# Reading a nanobody interface with tRNA(adenine(34)) deaminase

The starting design was a nanobody (VHH) that sat side-on against its target, a tRNA(adenine(34)) deaminase from Pseudomonadota, using a framework face together with CDR3. All structures and binding effects described here were predicted computationally, and none was measured at the bench.

Target sequence: MRTPVLQRRRLLVLSAFLPALRAQAVPPGQRWYEAAEAMRRLALSWGDQPYGAVVVQGDRIVGKGPSRVIQRKDPNAHAEREAIRDARERFGAEVLRGAVLYSTSRPCAWCEAAAAEAGIARMIHGADLQDAGAPVR

Starting nanobody: EVQLVESGGGVVQPGRSLRLSCAASGFTISSSEMHWVRQAPGKGLEWIGNIHDDGDTGYNPSLKSLVTISRDDSTNTLYLQMNSLRAEDTAIYYCARATYGEKPRLYWGKGTLVTVSS

Folding the sequences together gives this model.
Amino acid sequence: MRTPVLQRRRLLVLSAFLPALRAQAVPPGQRWYEAAEAMRRLALSWGDQPYGAVVVQGDRIVGKGPSRVIQRKDPNAHAEREAIRDARERFGAEVLRGAVLYSTSRPCAWCEAAAAEAGIARMIHGADLQDAGAPVR
Amino acid sequence: EVQLVESGGGVVQPGRSLRLSCAASGFTISSSEMHWVRQAPGKGLEWIGNIHDDGDTGYNPSLKSLVTISRDDSTNTLYLQMNSLRAEDTAIYYCARATYGEKPRLYWGKGTLVTVSS
């Protein structure tokens, strides 16, 4: 998996390099997975489990979830549930309806149930953007 | 009463291996998600890995090549094998049990101290 495409300065000179310095088009969903991966790295930096997730509504990340199981001593603080909790806290429960959950690993049954209860429409996981479908209880 | 008692810690030279044990009572370890976590002096908690009820394991990527988690269901005991120990592996090592449901909870052991020193 490649490092995420970085936004960089506009280049108005040197025609030979301008196309090479523009951000590459990112496949659908890849930038959301990269945000989930950033959450996984954040969790690891805290000594937590190596999982990350984000919740996306439309074209915006509305929830960010690094795993906090170890840091909060709370087995429910899985990355997916943390992302859902963050979205609910920041924007209210309605932002979750129809949203898409992106995870660094396949969500467990407990996280899938929380996603279903929240109204998440799809679960995408892994760098290959596997679509696990609509969550079920 | 759920109890977790870690053992096998002590002073060990760098480069050596050590196996820690976690004796569980009050529940069956093969029906639970079990974890190993450590805390180095002056540092926060660091997750080492887990073993699920079906026996599947997961590991902290920075430790994956150095540790192995296993269990013995007949003795209700969880193990952590650590290889190629370094001074930075000096820590108190804890086992923990995760329960899920309406009132999820982590049950922690008392910890066992491992000191890696020449």

Numbering runs sequentially along each chain, without an antibody scheme. In the binder's framework, Val37, Leu45 and Trp47 gathered around target Ile70. Trp47 also lay against target Gln49 and Pro50 and made a backbone-to-backbone hydrogen bond with target Gly47. Binder Glu46 touched that same glycine, Leu45 had a backbone hydrogen bond to target Gln71, and binder Pro61 rested on target Leu44 and Pro50.

A second patch centered on a target loop. CDR3 residues Tyr100, Pro104 and Leu106 all met target Pro75. Tyr100 also hydrogen-bonded to target His78, Pro104 reached target Asn76, and both Leu106 and framework Trp108 leaned on target Lys73.

## Trial 1: Pro104 to Gly

Binder Pro104, which lay against target Pro75 and Asn76, was changed to Gly. According to the structural model, this sharply decreased binding.

The variant could not be placed reliably on the target. Proline offers a nonpolar ring and restricts the backbone, so glycine probably cost both contact surface and loop rigidity. The starting sequence remained the working design.

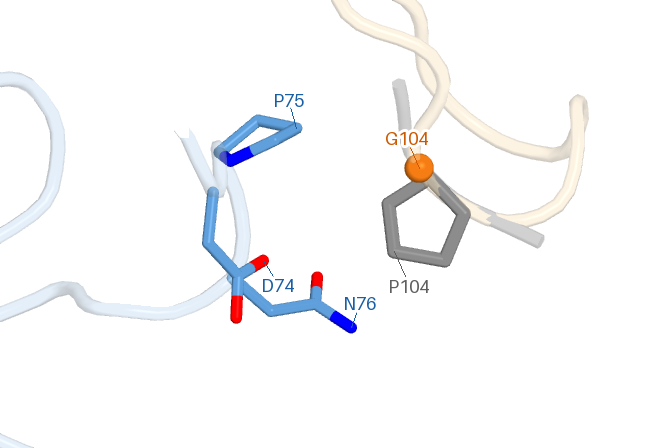
Pro104 to Gly, laid onto the earlier pose, with the old residue in gray, the new one in orange, and target Asp74, Pro75 and Asn76 in blue. These views use one predicted model apiece and draw its polar contacts as dashes; some don't hold up in repeat predictions, and the text doesn't count them.

## Trial 2: Thr99 to Val

Binder Thr99 in CDR3, which only grazed target Pro75, became Val. With this change in place, the binder was predicted to outperform the working design.

Val99 made the same marginal contact, so the interface did not explain the gain. Valine keeps threonine's branched shape while replacing a hydroxyl with a methyl, which may have suited the loop's own packing. Val99 was carried forward.

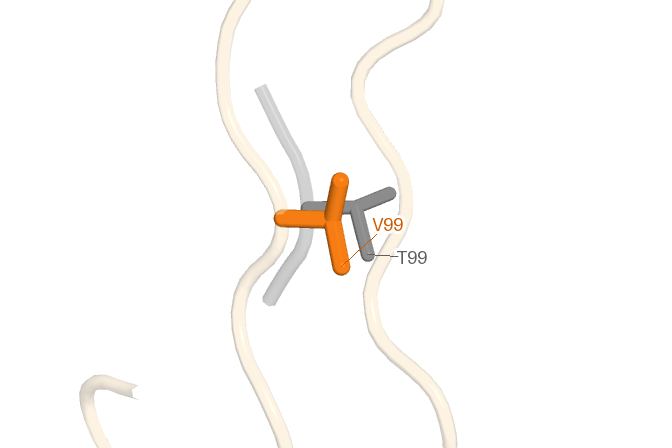
Thr99 to Val, with no target residue near enough to draw.

## Trial 3: Ala98 to Gly

Binder Ala98, near the start of CDR3 and just within reach of target Pro75, was changed to Gly. The predicted binding outlook was strongly negative.

No dependable pose emerged. Since the methyl group had contributed little direct contact, I suspect that glycine made the base of the loop too flexible. Ala98 stayed.

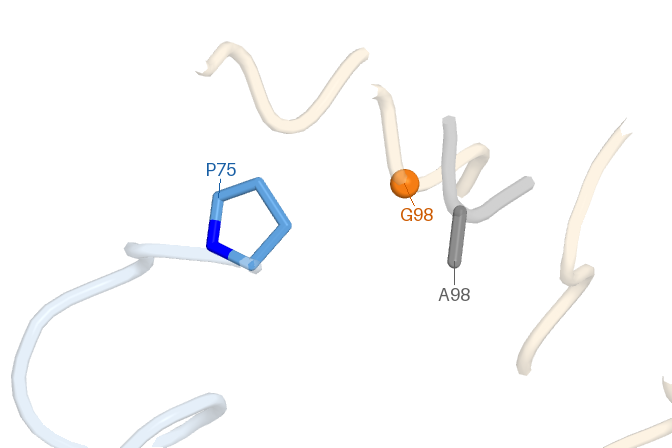
Ala98 to Gly, shown with target Pro75.

## Trial 4: Tyr100 to Thr

In the working design, binder Tyr100 rested against target Pro75 and His78, and this trial replaced it with Thr. My read of the prediction: probably a large gain in affinity.

Thr100 kept the contact with Pro75 and gave up His78. Elsewhere, binder Glu46 lost its contact with target Gly47, and binder Leu106 came away from Pro75. Those losses do not explain an improvement, but a compact side chain may have let CDR3 settle more comfortably than the aromatic ring had. Thr100 joined Val99 in the working design.

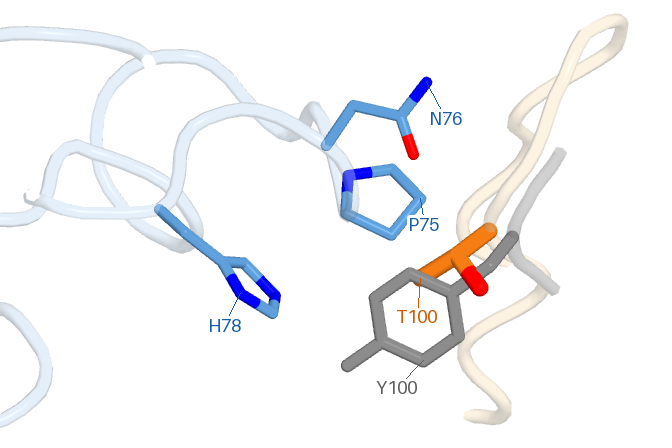
Tyr100 to Thr, shown with target Pro75, Asn76 and His78.

## Trial 5: Arg105 to Tyr

Binder Arg105 in CDR3, which brushed target Pro75, was changed to Tyr. The model predicted a steep decrease in binding.

It gave no trustworthy placement for the variant. Arginine had hardly engaged the target, so its charge or flexibility may have supported the loop in a way that a rigid, neutral ring could not. The change was dropped.

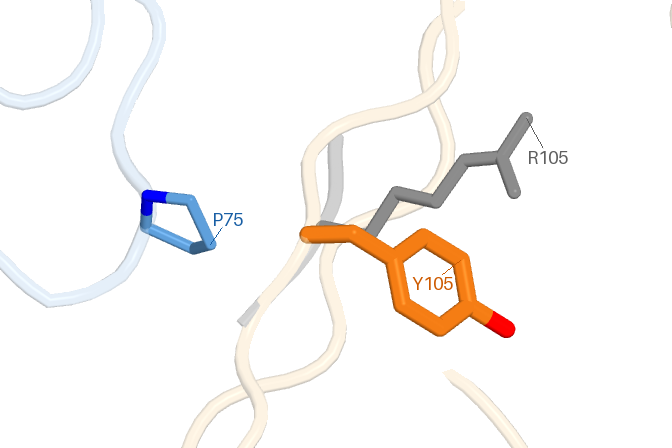
Arg105 to Tyr, shown with target Pro75.

## Trial 6: Leu106 to Met

Binder Leu106, which at this point leaned only on target Lys73, became Met. With methionine there, the binder was expected to beat the working design.

Met106 held on to Lys73 and restored the contact with target Pro75. Its longer, unbranched side chain could plausibly span the hydrocarbon part of the lysine and the proline ring. The working design now carried Val99, Thr100 and Met106.

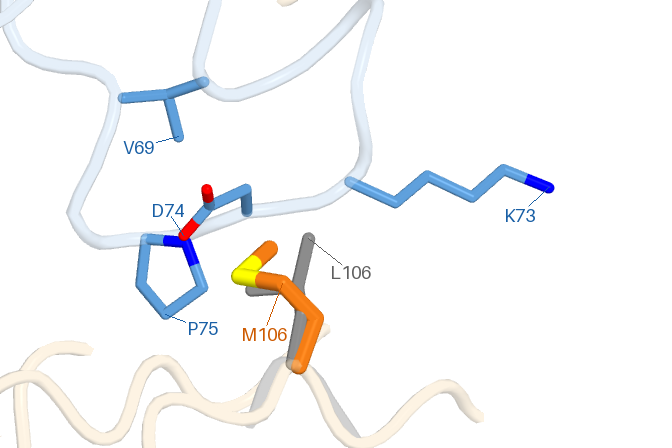
Leu106 to Met, shown with target Val69, Lys73, Asp74 and Pro75.

## Trial 7: Gly101 to Tyr

Binder Gly101 in CDR3, which made a backbone hydrogen bond to target Asn76 in the working design, was changed to Tyr. The computed outlook for binding was very unfavorable.

The hydrogen bond disappeared, and Tyr101 managed only a glancing contact with target Trp110. Glycine can adopt backbone angles and fit spaces that other residues cannot, and either property may have been needed to reach Asn76. Gly101 was retained.

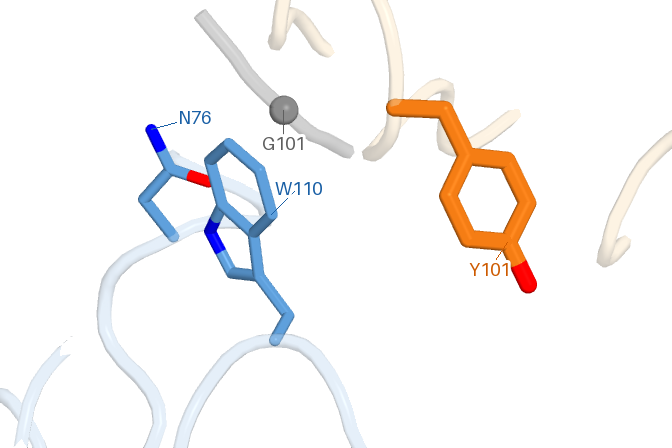
Gly101 to Tyr, shown with target Asn76 and Trp110.

## Trial 8: Ala98 to Pro

Binder Ala98, still at the fringe of target Pro75, was changed to Pro. Going by the model, my read was a probable large loss in affinity.

Pro98 lay against target Gln49 instead. Proline removes a backbone NH and constrains the chain, which could have distorted the base of CDR3. Together with the glycine result, this suggested that the position needed alanine's ordinary backbone behavior. The working design kept Ala98.

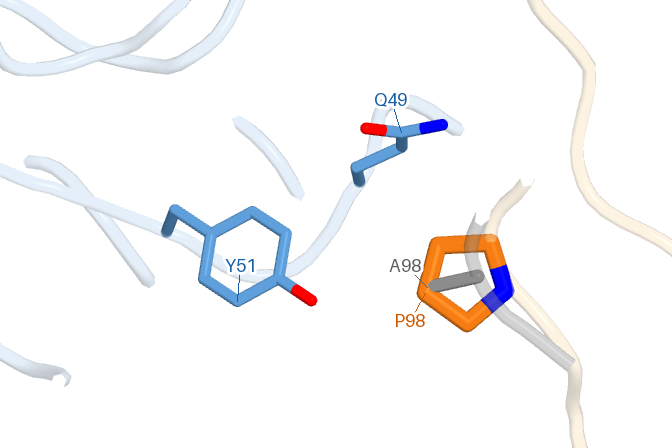
Ala98 to Pro, with the old binder laid onto the new pose and target Gln49 and Tyr51 drawn.

## Trial 9: Met106 to Val

Binder Met106, which bridged target Lys73 and Pro75, was changed to Val. According to the prediction, this greatly weakened binding.

The complex had no well-defined pose. Valine is nonpolar, but it is shorter than both leucine and methionine and branches next to the backbone, so it probably lacked the reach. Met106 stayed.

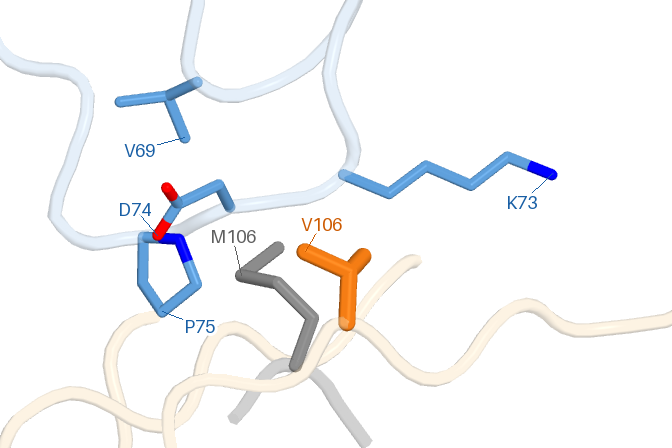
Met106 to Val, shown with target Val69, Lys73, Asp74 and Pro75.

## Trial 10: Val99 to Pro

Binder Val99, in faint contact with target Pro75, became Pro. With proline in place, the modelled binder fell far short of the working design.

Its position on the target was uncertain. Threonine and valine both favor an extended backbone, and proline may have kinked that stretch. The change was not kept.

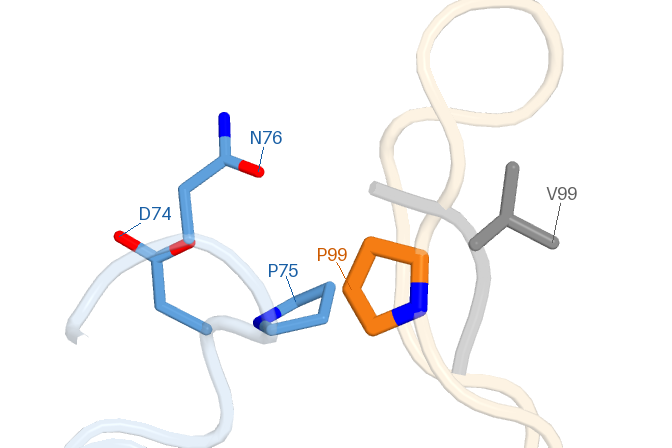
Val99 to Pro, laid onto the earlier pose beside target Asp74, Pro75 and Asn76.

## Trial 11: Met106 to Arg

Binder Met106, lying across target Lys73 and Pro75, was changed to Arg. The modelled binding outlook was heavily negative.

There was no reliable pose to inspect. Arginine has ample length, but it would bring a positive charge close to Lys73. The position therefore seemed to need nonpolar character as well as reach, and Met106 was retained.

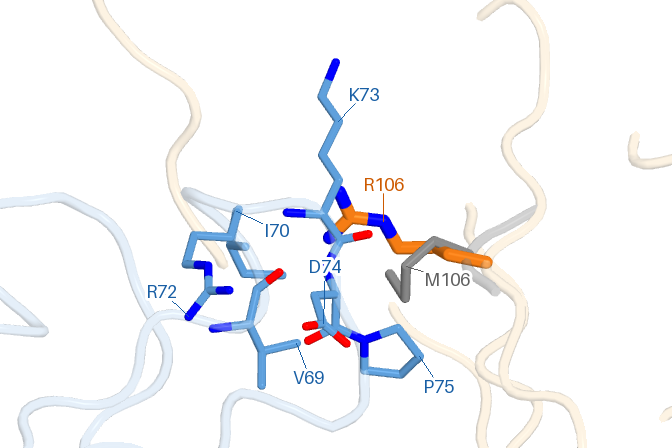
Met106 to Arg, laid onto the earlier pose with target Val69, Ile70, Arg72, Lys73, Asp74 and Pro75.

## Trial 12: Arg105 to Tyr alongside Met106

Binder Arg105, still skimming target Pro75, was again changed to Tyr, this time with Met106 as its neighbor. My read of the computed result: probably a large drop in affinity.

The binder adopted a different pose, in which Tyr105 made a backbone hydrogen bond to target Gln49. A new bond means little when the whole arrangement has changed. As before, arginine may have been supporting the loop's binding shape, and it stayed.

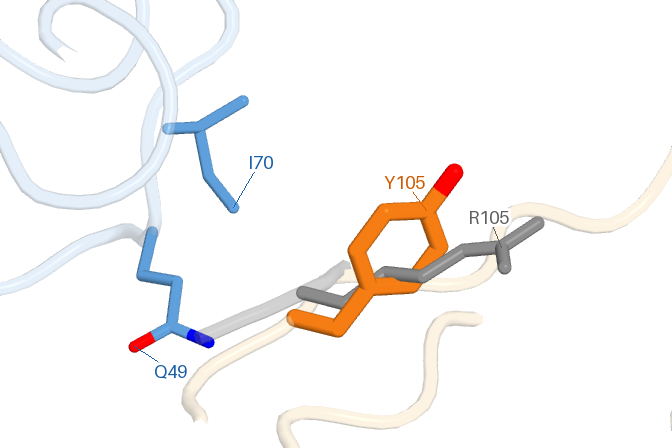
Arg105 to Tyr, with the old binder laid onto the new pose and target Gln49 and Ile70 drawn.

## Trial 13: Asn50 to Asp

Binder Asn50 in CDR2, which lightly touched target Gln49, was changed to Asp. According to the structural model, binding was essentially unaffected.

Asp50 formed a hydrogen bond to Gln49. The cost of drawing a charged group away from water may have cancelled the benefit of that bond. The working design kept Asn50.

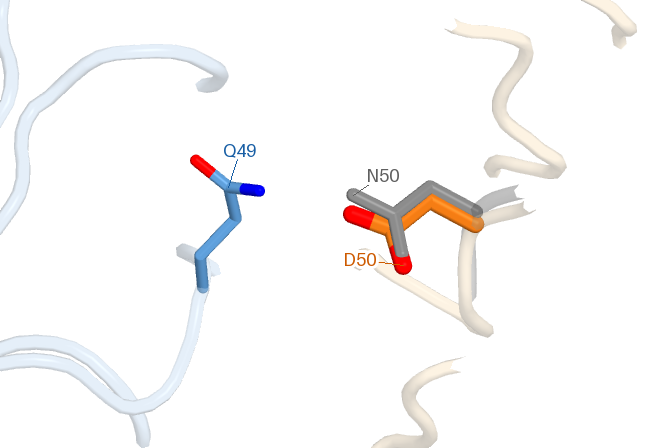
Asn50 to Asp, shown with target Gln49.

## Trial 14: Gly101 to Leu

Binder Gly101, with its backbone hydrogen bond to target Asn76, became Leu. With this change, the binder was predicted to underperform the working design by a wide margin.

The model could not settle on a convincing complex. An aliphatic side chain had now fared poorly, as had an aromatic one, which pointed to a need for glycine's small size or backbone freedom. Gly101 stayed.

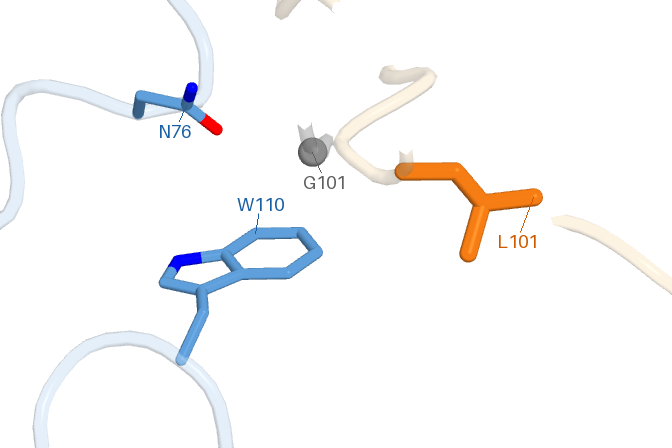
Gly101 to Leu, shown with target Asn76 and Trp110.

## Trial 15: Val99 to Ala

Binder Val99, which scarcely reached target Pro75, was changed to Ala. The predicted outlook for binding was much worse.

Ala99 still grazed Pro75, but the pose shifted and binder Gly101 lost its hydrogen bond to target Asn76. A side chain branched next to the backbone may have braced the loop, which would fit valine and threonine faring better than alanine and proline. Val99 was retained.

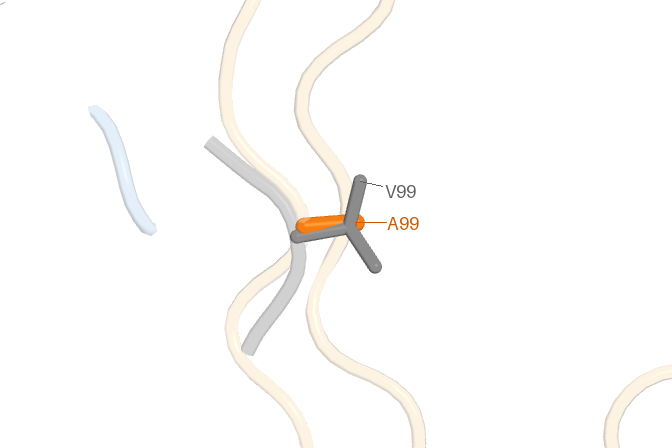
Val99 to Ala, with no target residue close enough to show.

## The resulting design

The best design overall combined Thr99 to Val, Tyr100 to Thr and Leu106 to Met, and its predicted binding was far better than that of the start.

Final nanobody: EVQLVESGGGVVQPGRSLRLSCAASGFTISSSEMHWVRQAPGKGLEWIGNIHDDGDTGYNPSLKSLVTISRDDSTNTLYLQMNSLRAEDTAIYYCARAVTGEKPRMYWGKGTLVTVSS

Its interface was modelled with confidence. Compared with the start, it had gained the bond from binder Gly101 to target Asn76, while the hydrogen bonds to target Gln71 and His78 and the contact made by binder Glu46 were gone.

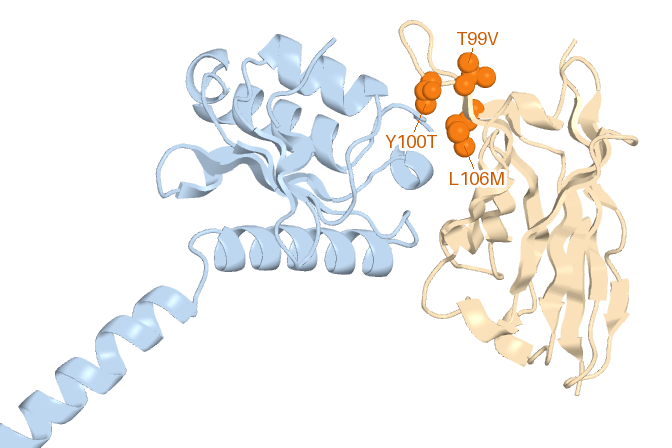
The final complex, with the target in pale blue, the binder in pale orange, and the side chains that differ from the start as orange spheres.

## What this target wants from a binder

The predictions favored largely nonpolar contacts across two patches. In the first, binder Val37, Leu45 and Trp47 surrounded target Ile70. Trp47 also covered target Gln49 and Pro50 and bonded to the backbone of target Gly47, while binder Pro61 met target Leu44 and Pro50. These framework positions were never varied, so their preferences remained untested.

In the second, the binder cradled the target loop from Lys73 to Asn76. The favored binder residues were a compact Thr100 against Pro75, Gly101 bonding to Asn76, a rigid Pro104 over both, and a long, nonpolar Met106 spanning Lys73 and Pro75, with Trp108 also on Lys73. Binder Ala98, Val99 and Arg105 were preferred despite minimal contact, probably because they shaped CDR3.

On the binder, the predictions argued against glycine at 98 or 104, proline at 98 or 99, alanine at 99, bulk at 101, tyrosine at 100 or 105, and a short or positively charged side chain at 106.